# Fitting a nanobody to ribonuclease HI

The surface this nanobody covers on ribonuclease HI from Oscillospiraceae is built from two helices, neighbouring loops and a little of one strand. It combines a hydrophobic patch with polar and charged side chains.

Target sequence: MNAKAYVDGSYNAATRVYGAGAVLFLGGDDKPILLSQSGNHPAFVNSRNVAGEVMAAILVIEACKRIPGLGELTIYYDYAGIECWANGNWRANTILSREYREAVRSLPFKISFRKVKAHSGDLNNEKADRLAKEACGL

Starting nanobody: QVQLQESGGGLVQAGGSLRLSCAASGSDFSKSIPGWYRQAPGKEREFVAAIDRNGFAEYADSVKGRFTISRDNAKNTVYLQMNSLKPEDTAVYYCAVHFILRGNITYWGQGTQVTVSS

Structure prediction before any mutation:
């Protein structure tokens, strides 16, 4: 069984809270699992909406670790760090990026990354964005 | 479940030093992100410092160069060495331990008072 997920982040500057949103599909199931989370950890909020997107990817990865027999997870992302920290093309120079790299290391399944094209109208990316905004009060 | 026990707070003269300790029990401390936060009367709790599993530390700008966070995984303990203390550093200091990869959960200590007199 394979999975795919759309991840996005948001940031509420008035409250200094990041929002994480993800839309996860398992196998061929058309009904997604919706994941969201907010946070205000100071080591992370300085990364604003990037913190939200990274945390959304972590949420998906941690959920997928609990799925028996998962073969591959594909993450659809907007922010290049989701792929570039995972593959080592970028140095992880913050606690957040270092924890993300740790989350991707030693997975019991294959992980792949696909960049979502800007302004493509992708409904799953838009839903992940709405989840992230709602998580942080926007 | 994680329980946190803070120590080392007190009264100190401006320019002096204090060392805070926070001992954690329960969960696997070596995979955590411990940190220190502070709250002055009438103000919101603010970040002071945090340290990851490999010793990589981040600091608030107001304490850079004066405060040093460290950890001892064998003792399940995080420390904050506070040098060149100023009256503005007066606050209740809270230890916190954050587990990003275990549901993004944060455990908080009860706080210890630090008072810096002029």
């Amino acid at each position: 069984m394979n999975a795919k997920a759309y991840v996005d982040g948001s940031y509420n500057a008035a409250t200094r809270v990041y929002g994480a949103g993800a839309v996860l599909f398992l196998g061929g199931d058309d009904k997604p699992i919706l994941l969201s989370q907010s946070g205000n950890h100071p080591a992370f909020v300085n990364s604003r909406n990037v913190a939200g997107e990274v945390m959304a990817a972590i949420l998906v990865i941690e959920a997928c670790k609990r799925i028996p027999g998962l073969g591959e997870l594909t993450i659809y992302y907007d922010y290049a760090g989701i792929e570039c920290w995972a593959n080592g093309n970028w140095r992880a120079n913050t606690i957040l990026s270092r924890e993300y790299r740790e989350a991707v290391r030693s997975l019991p399944f294959k992980i792949s990354f696909r960049k979502v094209k800007a302004h493509s109208g992708d409904l799953n990316n838009e839903k992940a964005d709405r989840l992230a905004k709602e998580a942080c009060g926007l | 479940q994680v329980q946190l026990q803070e120590s080392g707070g007190g009264l100190v003269q401006a320019g002096g030093s204090l060392r805070l300790s926070c001992a954690a029990s329960g969960s696997d401390f070596s995979k955590s992100i411990p940190g220190w936060y502070r709250q002055a009367p009438g103000k919101e709790r603010e970040f002071v410092a945090a340290i990851d599993r490999n010793g990589f530390a981040e600091y608030a700008d107001s304490v850079k160069g004066r405060f040093t966070i460290s950890r001892d995984n064998a003792k399940n303990t995080v420390y904050l060495q506070m040098n060149s203390l100023k009256p503005e550093d007066t606050a209740v200091y809270y230890c916190a331990v954050h587990f990003i990869l275990r549901g993004n959960i944060t455990y908080w200590g009860q706080g210890t008072q630090v008072t810096v007199s002029s």

Every structure and outcome here is computed, and none comes from an experiment. Residues are numbered sequentially along each chain, not by an antibody scheme.

At the start, the binder's CDR2 loop lies against target residues Asn93 to Glu102, its framework meets target His41 and Pro42, and CDR3 reaches target Phe44, Met55 and Ile58. Each design makes substitutions in the best binder so far, called the template, and is compared with it.

## Design 1: R53K+L101V+N104G

Binder Arg53 forms a salt bridge with target Glu99, Leu101 rests on target Ile58, and Asn104 hydrogen-bonds to target Tyr18 and Gln37. How does replacing all three affect binding?

Prediction: Binding is impaired. Lys53 pairs with target Glu99 and Glu102, but Val101 and Gly104 only graze the surface. Lost CDR3 contact is a likely cause.

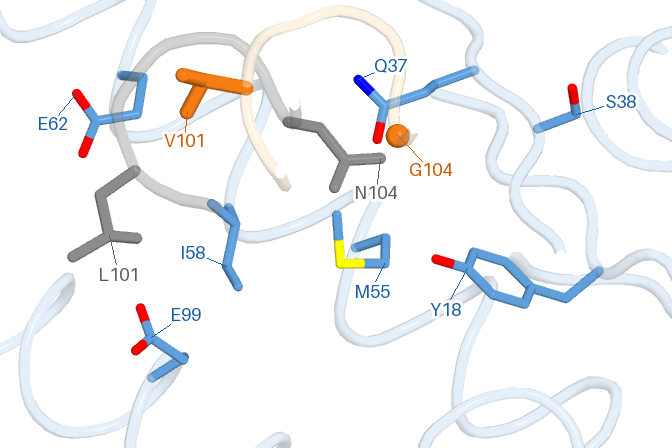
N104G and L101V, with old side chains gray, new ones orange, and target residues including Gln37, Ile58 and Glu62 blue. In every panel, a dashed line is a polar contact in that particular model; only those that persist from model to model count as bonds in the text.

## Design 2: N54D+A57G+N104G

Binder Asn54 brushes target Arg98, Ala57 has no lasting contact, and Asn104 touches target Tyr18, Gln37 and Met55. Do these substitutions compromise recognition?

Prediction: Yes, recognition is compromised. Gly104 makes only a backbone hydrogen bond to target Gln37. The other two positions remain peripheral, so the missing side chain at 104 may be responsible.

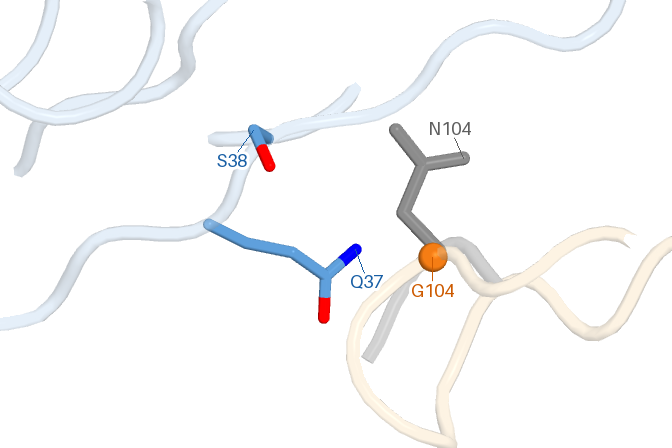
N104G near target Gln37 and Ser38, with the old binder laid onto the new pose.

## Design 3: F56I+H98I+G103N

Binder Phe56 spreads over target Asn93, Thr94, Ile95 and Arg98. His98 sits against target His41 and Phe44, and Gly103 skims target Gln37. Do the substitutions leave binding intact?

Prediction: Yes, and they improve it, making this the template. Ile56 touches only target Arg98, Ile98 keeps the histidine's partners, and Asn103 gains a backbone hydrogen bond to target Gln37. That bond or the more hydrophobic residue at 98 could help, but their effects are not separated.

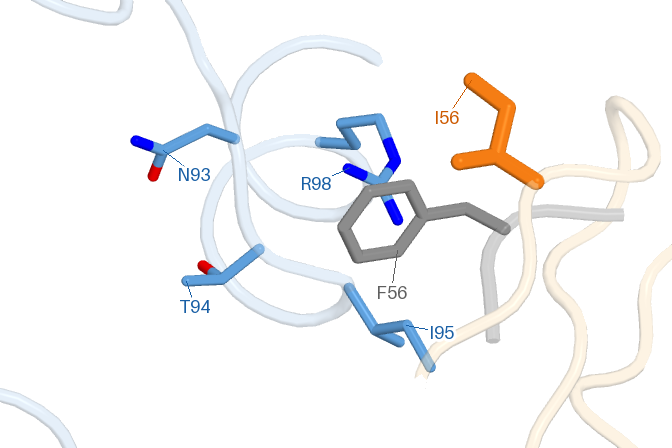
F56I beside target Asn93, Thr94, Ile95 and Arg98.

## Design 4: R53K+E58W+I98L

Binder Arg53 now pairs with target Glu99 and Glu102, and Ile98 meets target His41 and Phe44. Binder Glu58 forms a salt bridge with target Arg98 and hydrogen-bonds to the backbone of target Ile95. What happens to binding?

Prediction: It is severely impaired, and no reliable pose emerges. Tryptophan is bulky and cannot reproduce glutamate's salt bridge, which may be part of the reason.

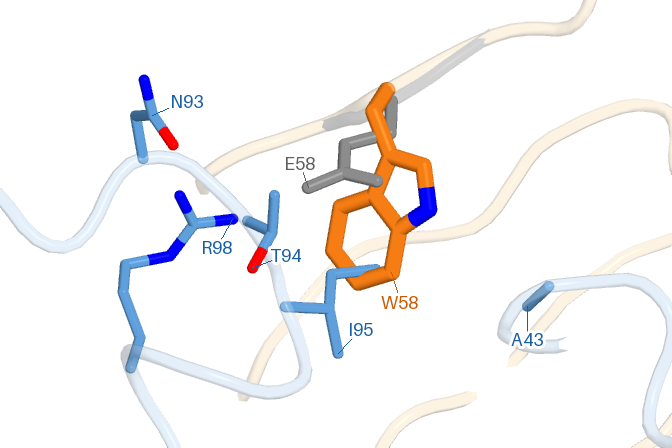
E58W near target Thr94, Ile95 and Arg98, with the variant laid onto the template's pose.

## Design 5: I100Y+N103R+N104Q

Binder Ile100 lies against target Phe44, Leu96 and Glu99. Asn103 bonds through its backbone to target Gln37, and Asn104 touches target Met55. Does recognition suffer when these change?

Prediction: Yes, it suffers. The pose shifts, and although Arg103 keeps the backbone bond and Gln104 adds contacts, Tyr100 finds no stable partner. Losing the isoleucine's packing may outweigh the gains.

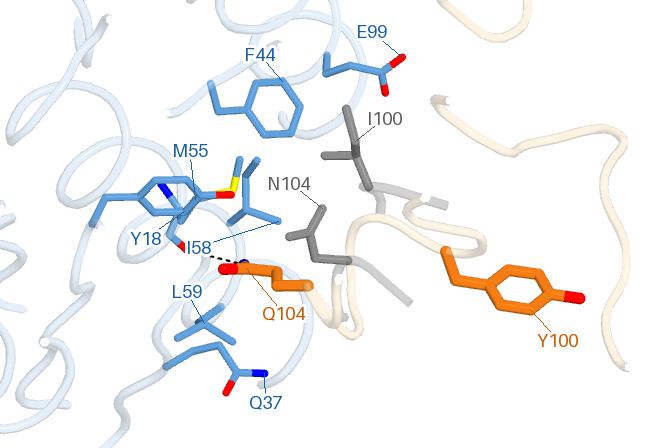
N104Q and I100Y with target Gln37, Phe44, Met55, Leu59 and Glu99.

## Design 6: D52E

Binder Asp52 forms a salt bridge with target Arg98. Does lengthening it by one carbon leave binding intact?

Prediction: No, binding is greatly impaired. Glu52 keeps the bridge but comes close to the negative charge of target Glu99, while binder Leu101 loses packing. The shorter acid probably reaches the arginine with less repulsion from its neighbour.

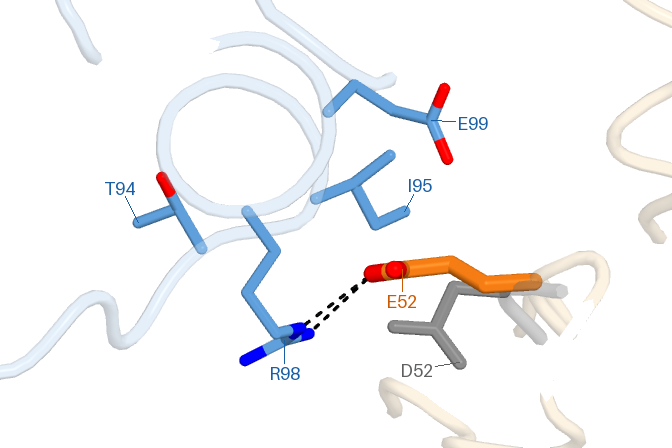
D52E beside target Thr94, Ile95, Arg98 and Glu99.

## Design 7: L101F

Binder Leu101 nestles against target Ile58, Glu102 and Ala103. How does binding respond to phenylalanine here?

Prediction: It weakens sharply. Phe101 still touches target Ile58 and Ala103 and also reaches target Glu62 and Glu99. A large ring may sit poorly between these acids, though the contacts do not clearly explain so large a loss.

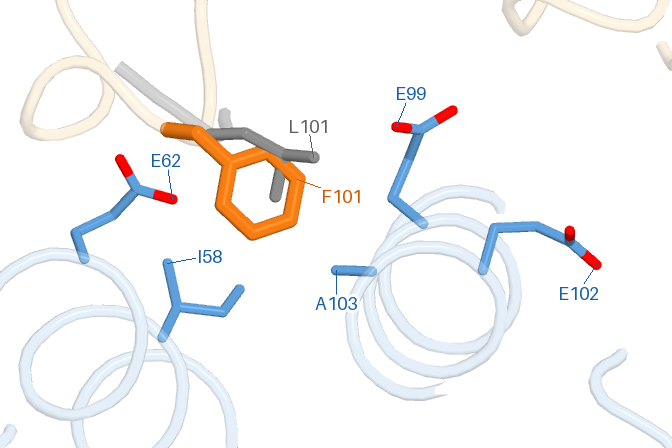
L101F among target Ile58, Glu62, Glu99, Glu102 and Ala103.

## Design 8: I100Y+L101K+N103L

Binder Ile100 and Leu101 cover hydrophobic target residues including Phe44 and Ile58, while Asn103 bonds to target Gln37. Does this combination compromise recognition?

Prediction: Yes, severely. With no dependable pose, the new contacts cannot be read. Putting a bulky tyrosine and a charged lysine in place of two aliphatic residues plausibly disrupts the loop's fit.

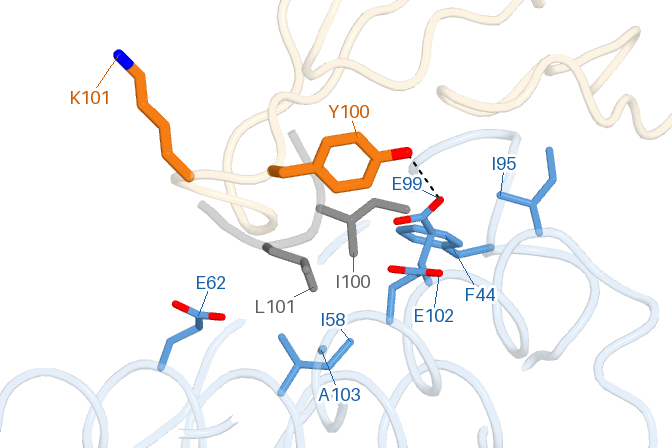
I100Y and L101K with target Phe44, Ile58, Glu62 and Glu99.

## Design 9: N104F

In the template, binder Asn104 touches only target Met55. Does phenylalanine leave binding intact?

Prediction: Yes, and it improves it, so Phe104 joins the template. The ring contacts target Phe44, Met55, Ile58 and Leu96, and binder Asn103 gains contact with target Leu59. The likely benefit is burial of a hydrophobic patch that the small, polar asparagine covers poorly.

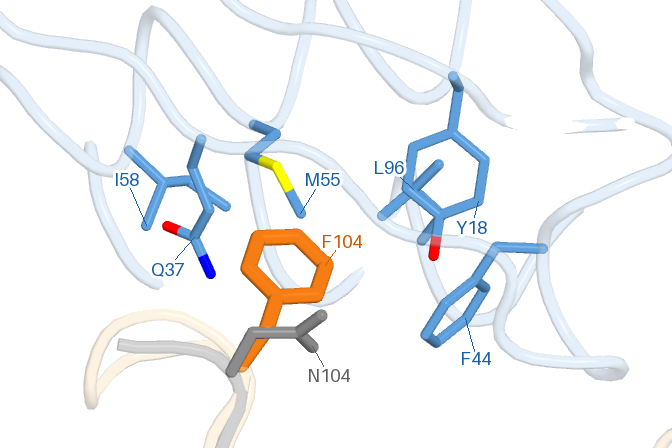
N104F with target Phe44, Met55, Ile58 and Leu96.

## Design 10: I56F+N103G+F104N

Binder Ile56 touches target Arg98, Asn103 meets target Gln37 and Leu59, and Phe104 covers the hydrophobic patch. What does restoring their starting residues do to binding?

Prediction: Binding is much weaker. The pose moves, Asn104 reaches only target Gln37 and Met55, and binder Glu58 loses its salt bridge. Gly103 retains the backbone bond, so that bond does not require asparagine. Removing the ring at 104 probably contributes to the loss.

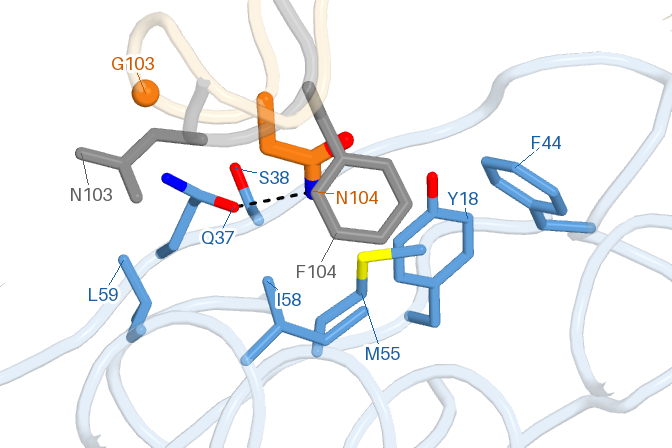
F104N and N103G near target Gln37, Phe44, Met55 and Leu59.

## Design 11: E58D+I100V+T106P

Binder Glu58 engages target Thr94, Ile95 and Arg98. Ile100 contacts target Phe44 and Glu99, and Thr106 leans on target His41. Is recognition compromised by these substitutions?

Prediction: Yes, heavily, and the binder has no convincing placement. The shorter side chains may fall short of their partners, and proline may distort CDR3, but no single substitution can be blamed.

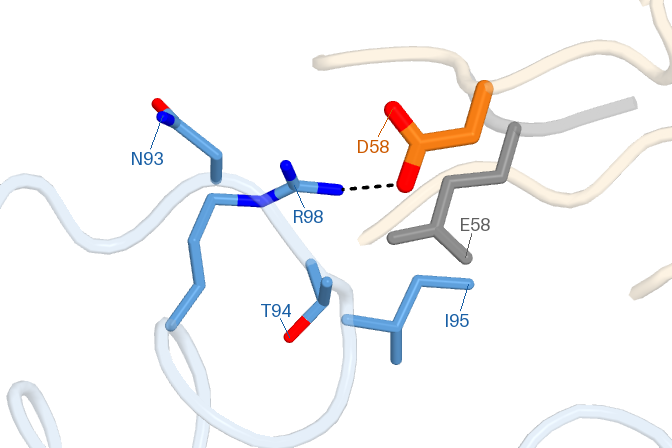
E58D with target Asn93, Thr94, Ile95 and Arg98.

## Design 12: F104T

Binder Phe104 sits among target Phe44, Met55, Ile58 and Leu96. Is binding preserved with threonine?

Prediction: No, it falls steeply. Thr104 makes no persistent contact, and binder Leu101 loses its hold on target Ile58 and Ala103. The ring appears both to cover the patch and to help position the rest of the loop.

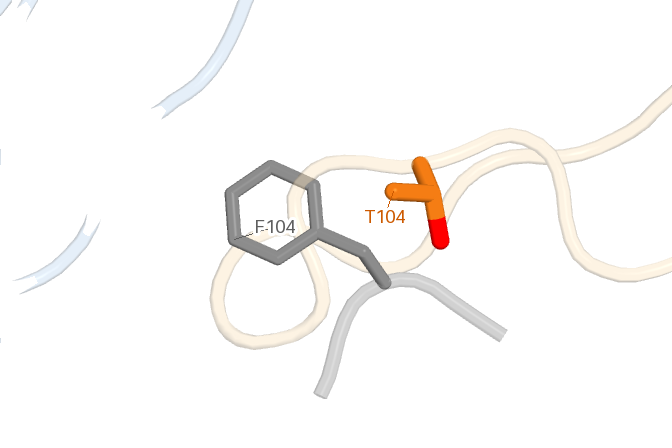
F104T, with the old binder laid onto the new pose and no target residue close enough to draw.

## Design 13: I56G+E58L+I98H

Binder Ile56 and Glu58 both contact target Arg98, while binder Ile98 rests on target His41 and Phe44. How does binding fare when all three change?

Prediction: It is strongly impaired, with no trustworthy pose. The starting binder accommodates His98, so suspicion falls more on CDR2, where glycine removes a side chain and leucine removes a charge.

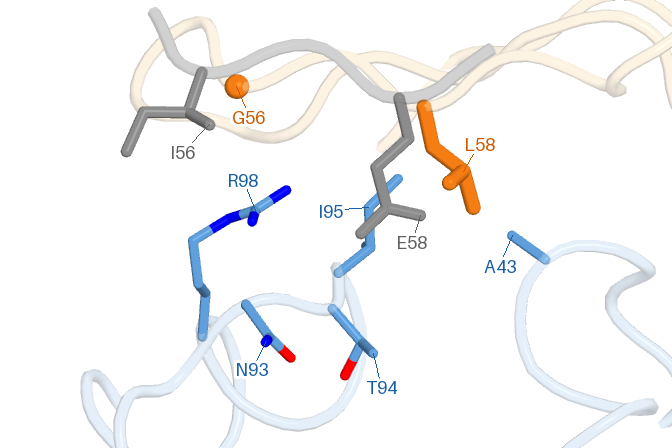
E58L and I56G near target Thr94, Ile95 and Arg98.

## Design 14: R53K+I56F+F104N

Binder Arg53 pairs with target Glu99, Ile56 touches target Arg98, and Phe104 occupies the hydrophobic patch. Do these substitutions harm recognition?

Prediction: Yes, greatly. Lys53 and Phe56 both gain partners, but the pose shifts, Asn104 contacts only target Gln37, and binder Glu58 loses its salt bridge. The added contacts apparently cannot make up for those lost.

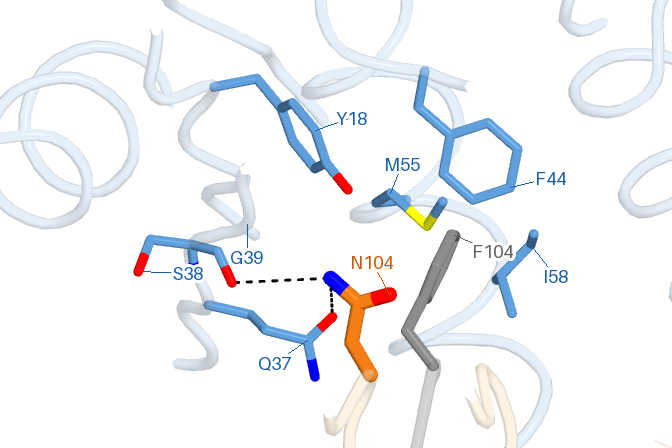
F104N near target Gln37, Phe44, Met55 and Ile58.

## Design 15: F104L

Binder Phe104 spans target Phe44, Met55, Ile58 and Leu96. Does leucine, another hydrophobic residue, leave binding intact?

Prediction: No, binding is far weaker. Leu104 keeps target Phe44 and Met55 but misses the other two. Hydrophobicity alone seems insufficient without the reach and flat shape of the ring.

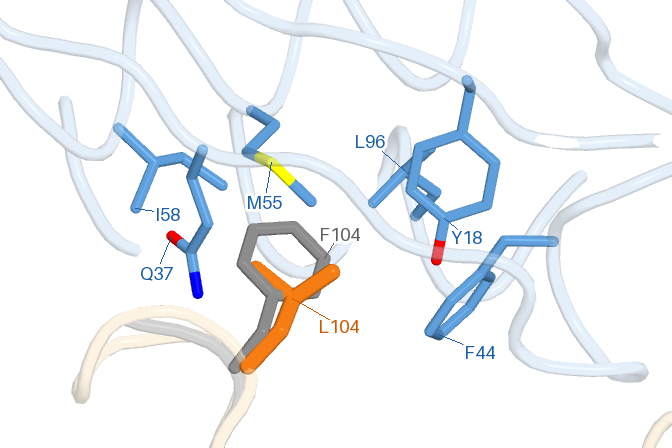
F104L with target Phe44, Met55, Ile58 and Leu96.

## Design 16: I98L

Binder Ile98 lies against target His41 and Phe44. What effect does its isomer, leucine, have on binding?

Prediction: Binding is impaired. Leu98 keeps both partners, but binder Tyr37 loses target Ala43 and binder Leu101 loses target Ile58. Moving the side chain's branch point may disturb packing elsewhere in the interface.

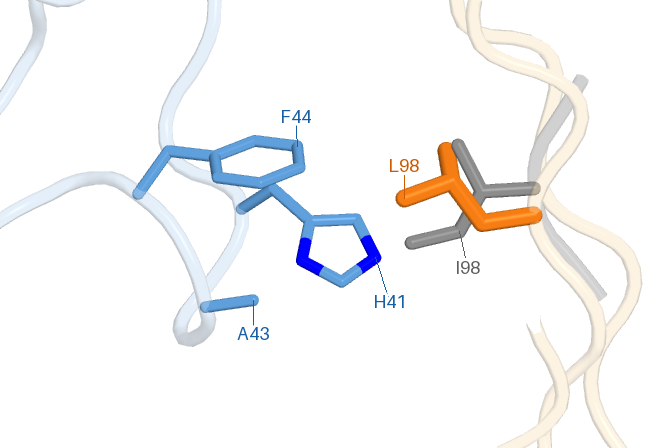
I98L beside target His41, Ala43 and Phe44.

## Design 17: I100Y

Binder Ile100 contacts target Phe44 and Glu99. Does tyrosine, as the only substitution, compromise recognition?

Prediction: Yes, severely, and no credible pose is found. Tyrosine may be too bulky for this site, which would also fit designs 5 and 8.

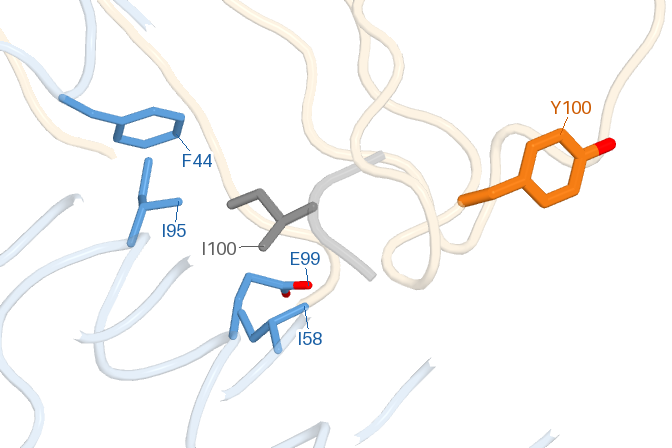
I100Y near target Phe44, Ile58, Ile95 and Glu99, with the variant laid onto the template's pose.

## The best design

Design 9, carrying F56I+H98I+G103N+N104F, is the best overall. It is predicted to bind far better than the starting nanobody, and its interface is modelled with confidence.

Final sequence: QVQLQESGGGLVQAGGSLRLSCAASGSDFSKSIPGWYRQAPGKEREFVAAIDRNGIAEYADSVKGRFTISRDNAKNTVYLQMNSLKPEDTAVYYCAVIFILRNFITYWGQGTQVTVSS

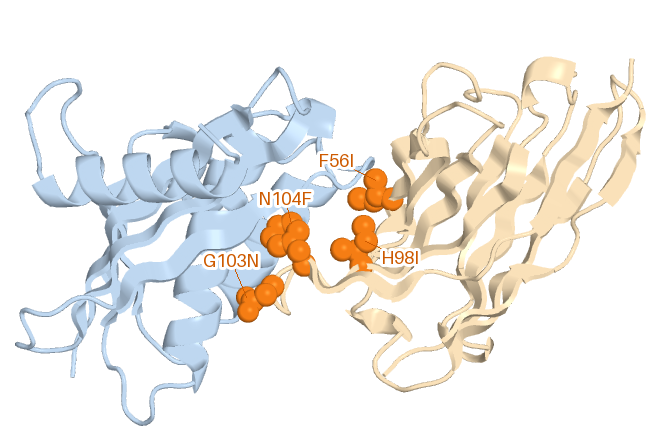
The final complex, with the target pale blue, the binder pale orange, and the side chains of F56I+H98I+G103N+N104F as orange spheres.

## What this target wants from a binder

The predictions favor a closely fitted, hydrophobic CDR3. The clearest case is binder Phe104, which spans target Phe44, Met55, Ile58 and Leu96 and outperforms asparagine, threonine and leucine. Nearby, aliphatic side chains are preferred: binder Ile98 against target His41 and Phe44, Ile100 against target Phe44 and Glu99, and Leu101 against target Ile58 and Ala103. The backbone at binder position 103 adds a hydrogen bond to target Gln37.

In CDR2, they favor complementary charges at the proper reach. Binder Asp52 and Glu58 pair with target Arg98, and binder Arg53 with target Glu99. Binder Ile56 also touches that target arginine, though its own contribution is never isolated. Binder Ile33, Tyr37 and Phe47 supply further packing and are never varied.

The predictions argue against a smaller residue at binder position 104, tyrosine at 100, phenylalanine at 101 and a longer acid at 52. Every design replacing binder Glu58 also fares much worse, although always alongside other substitutions. Even swaps as conservative as D52E and I98L reduce predicted binding, so side-chain length and shape deserve as much attention here as chemical class.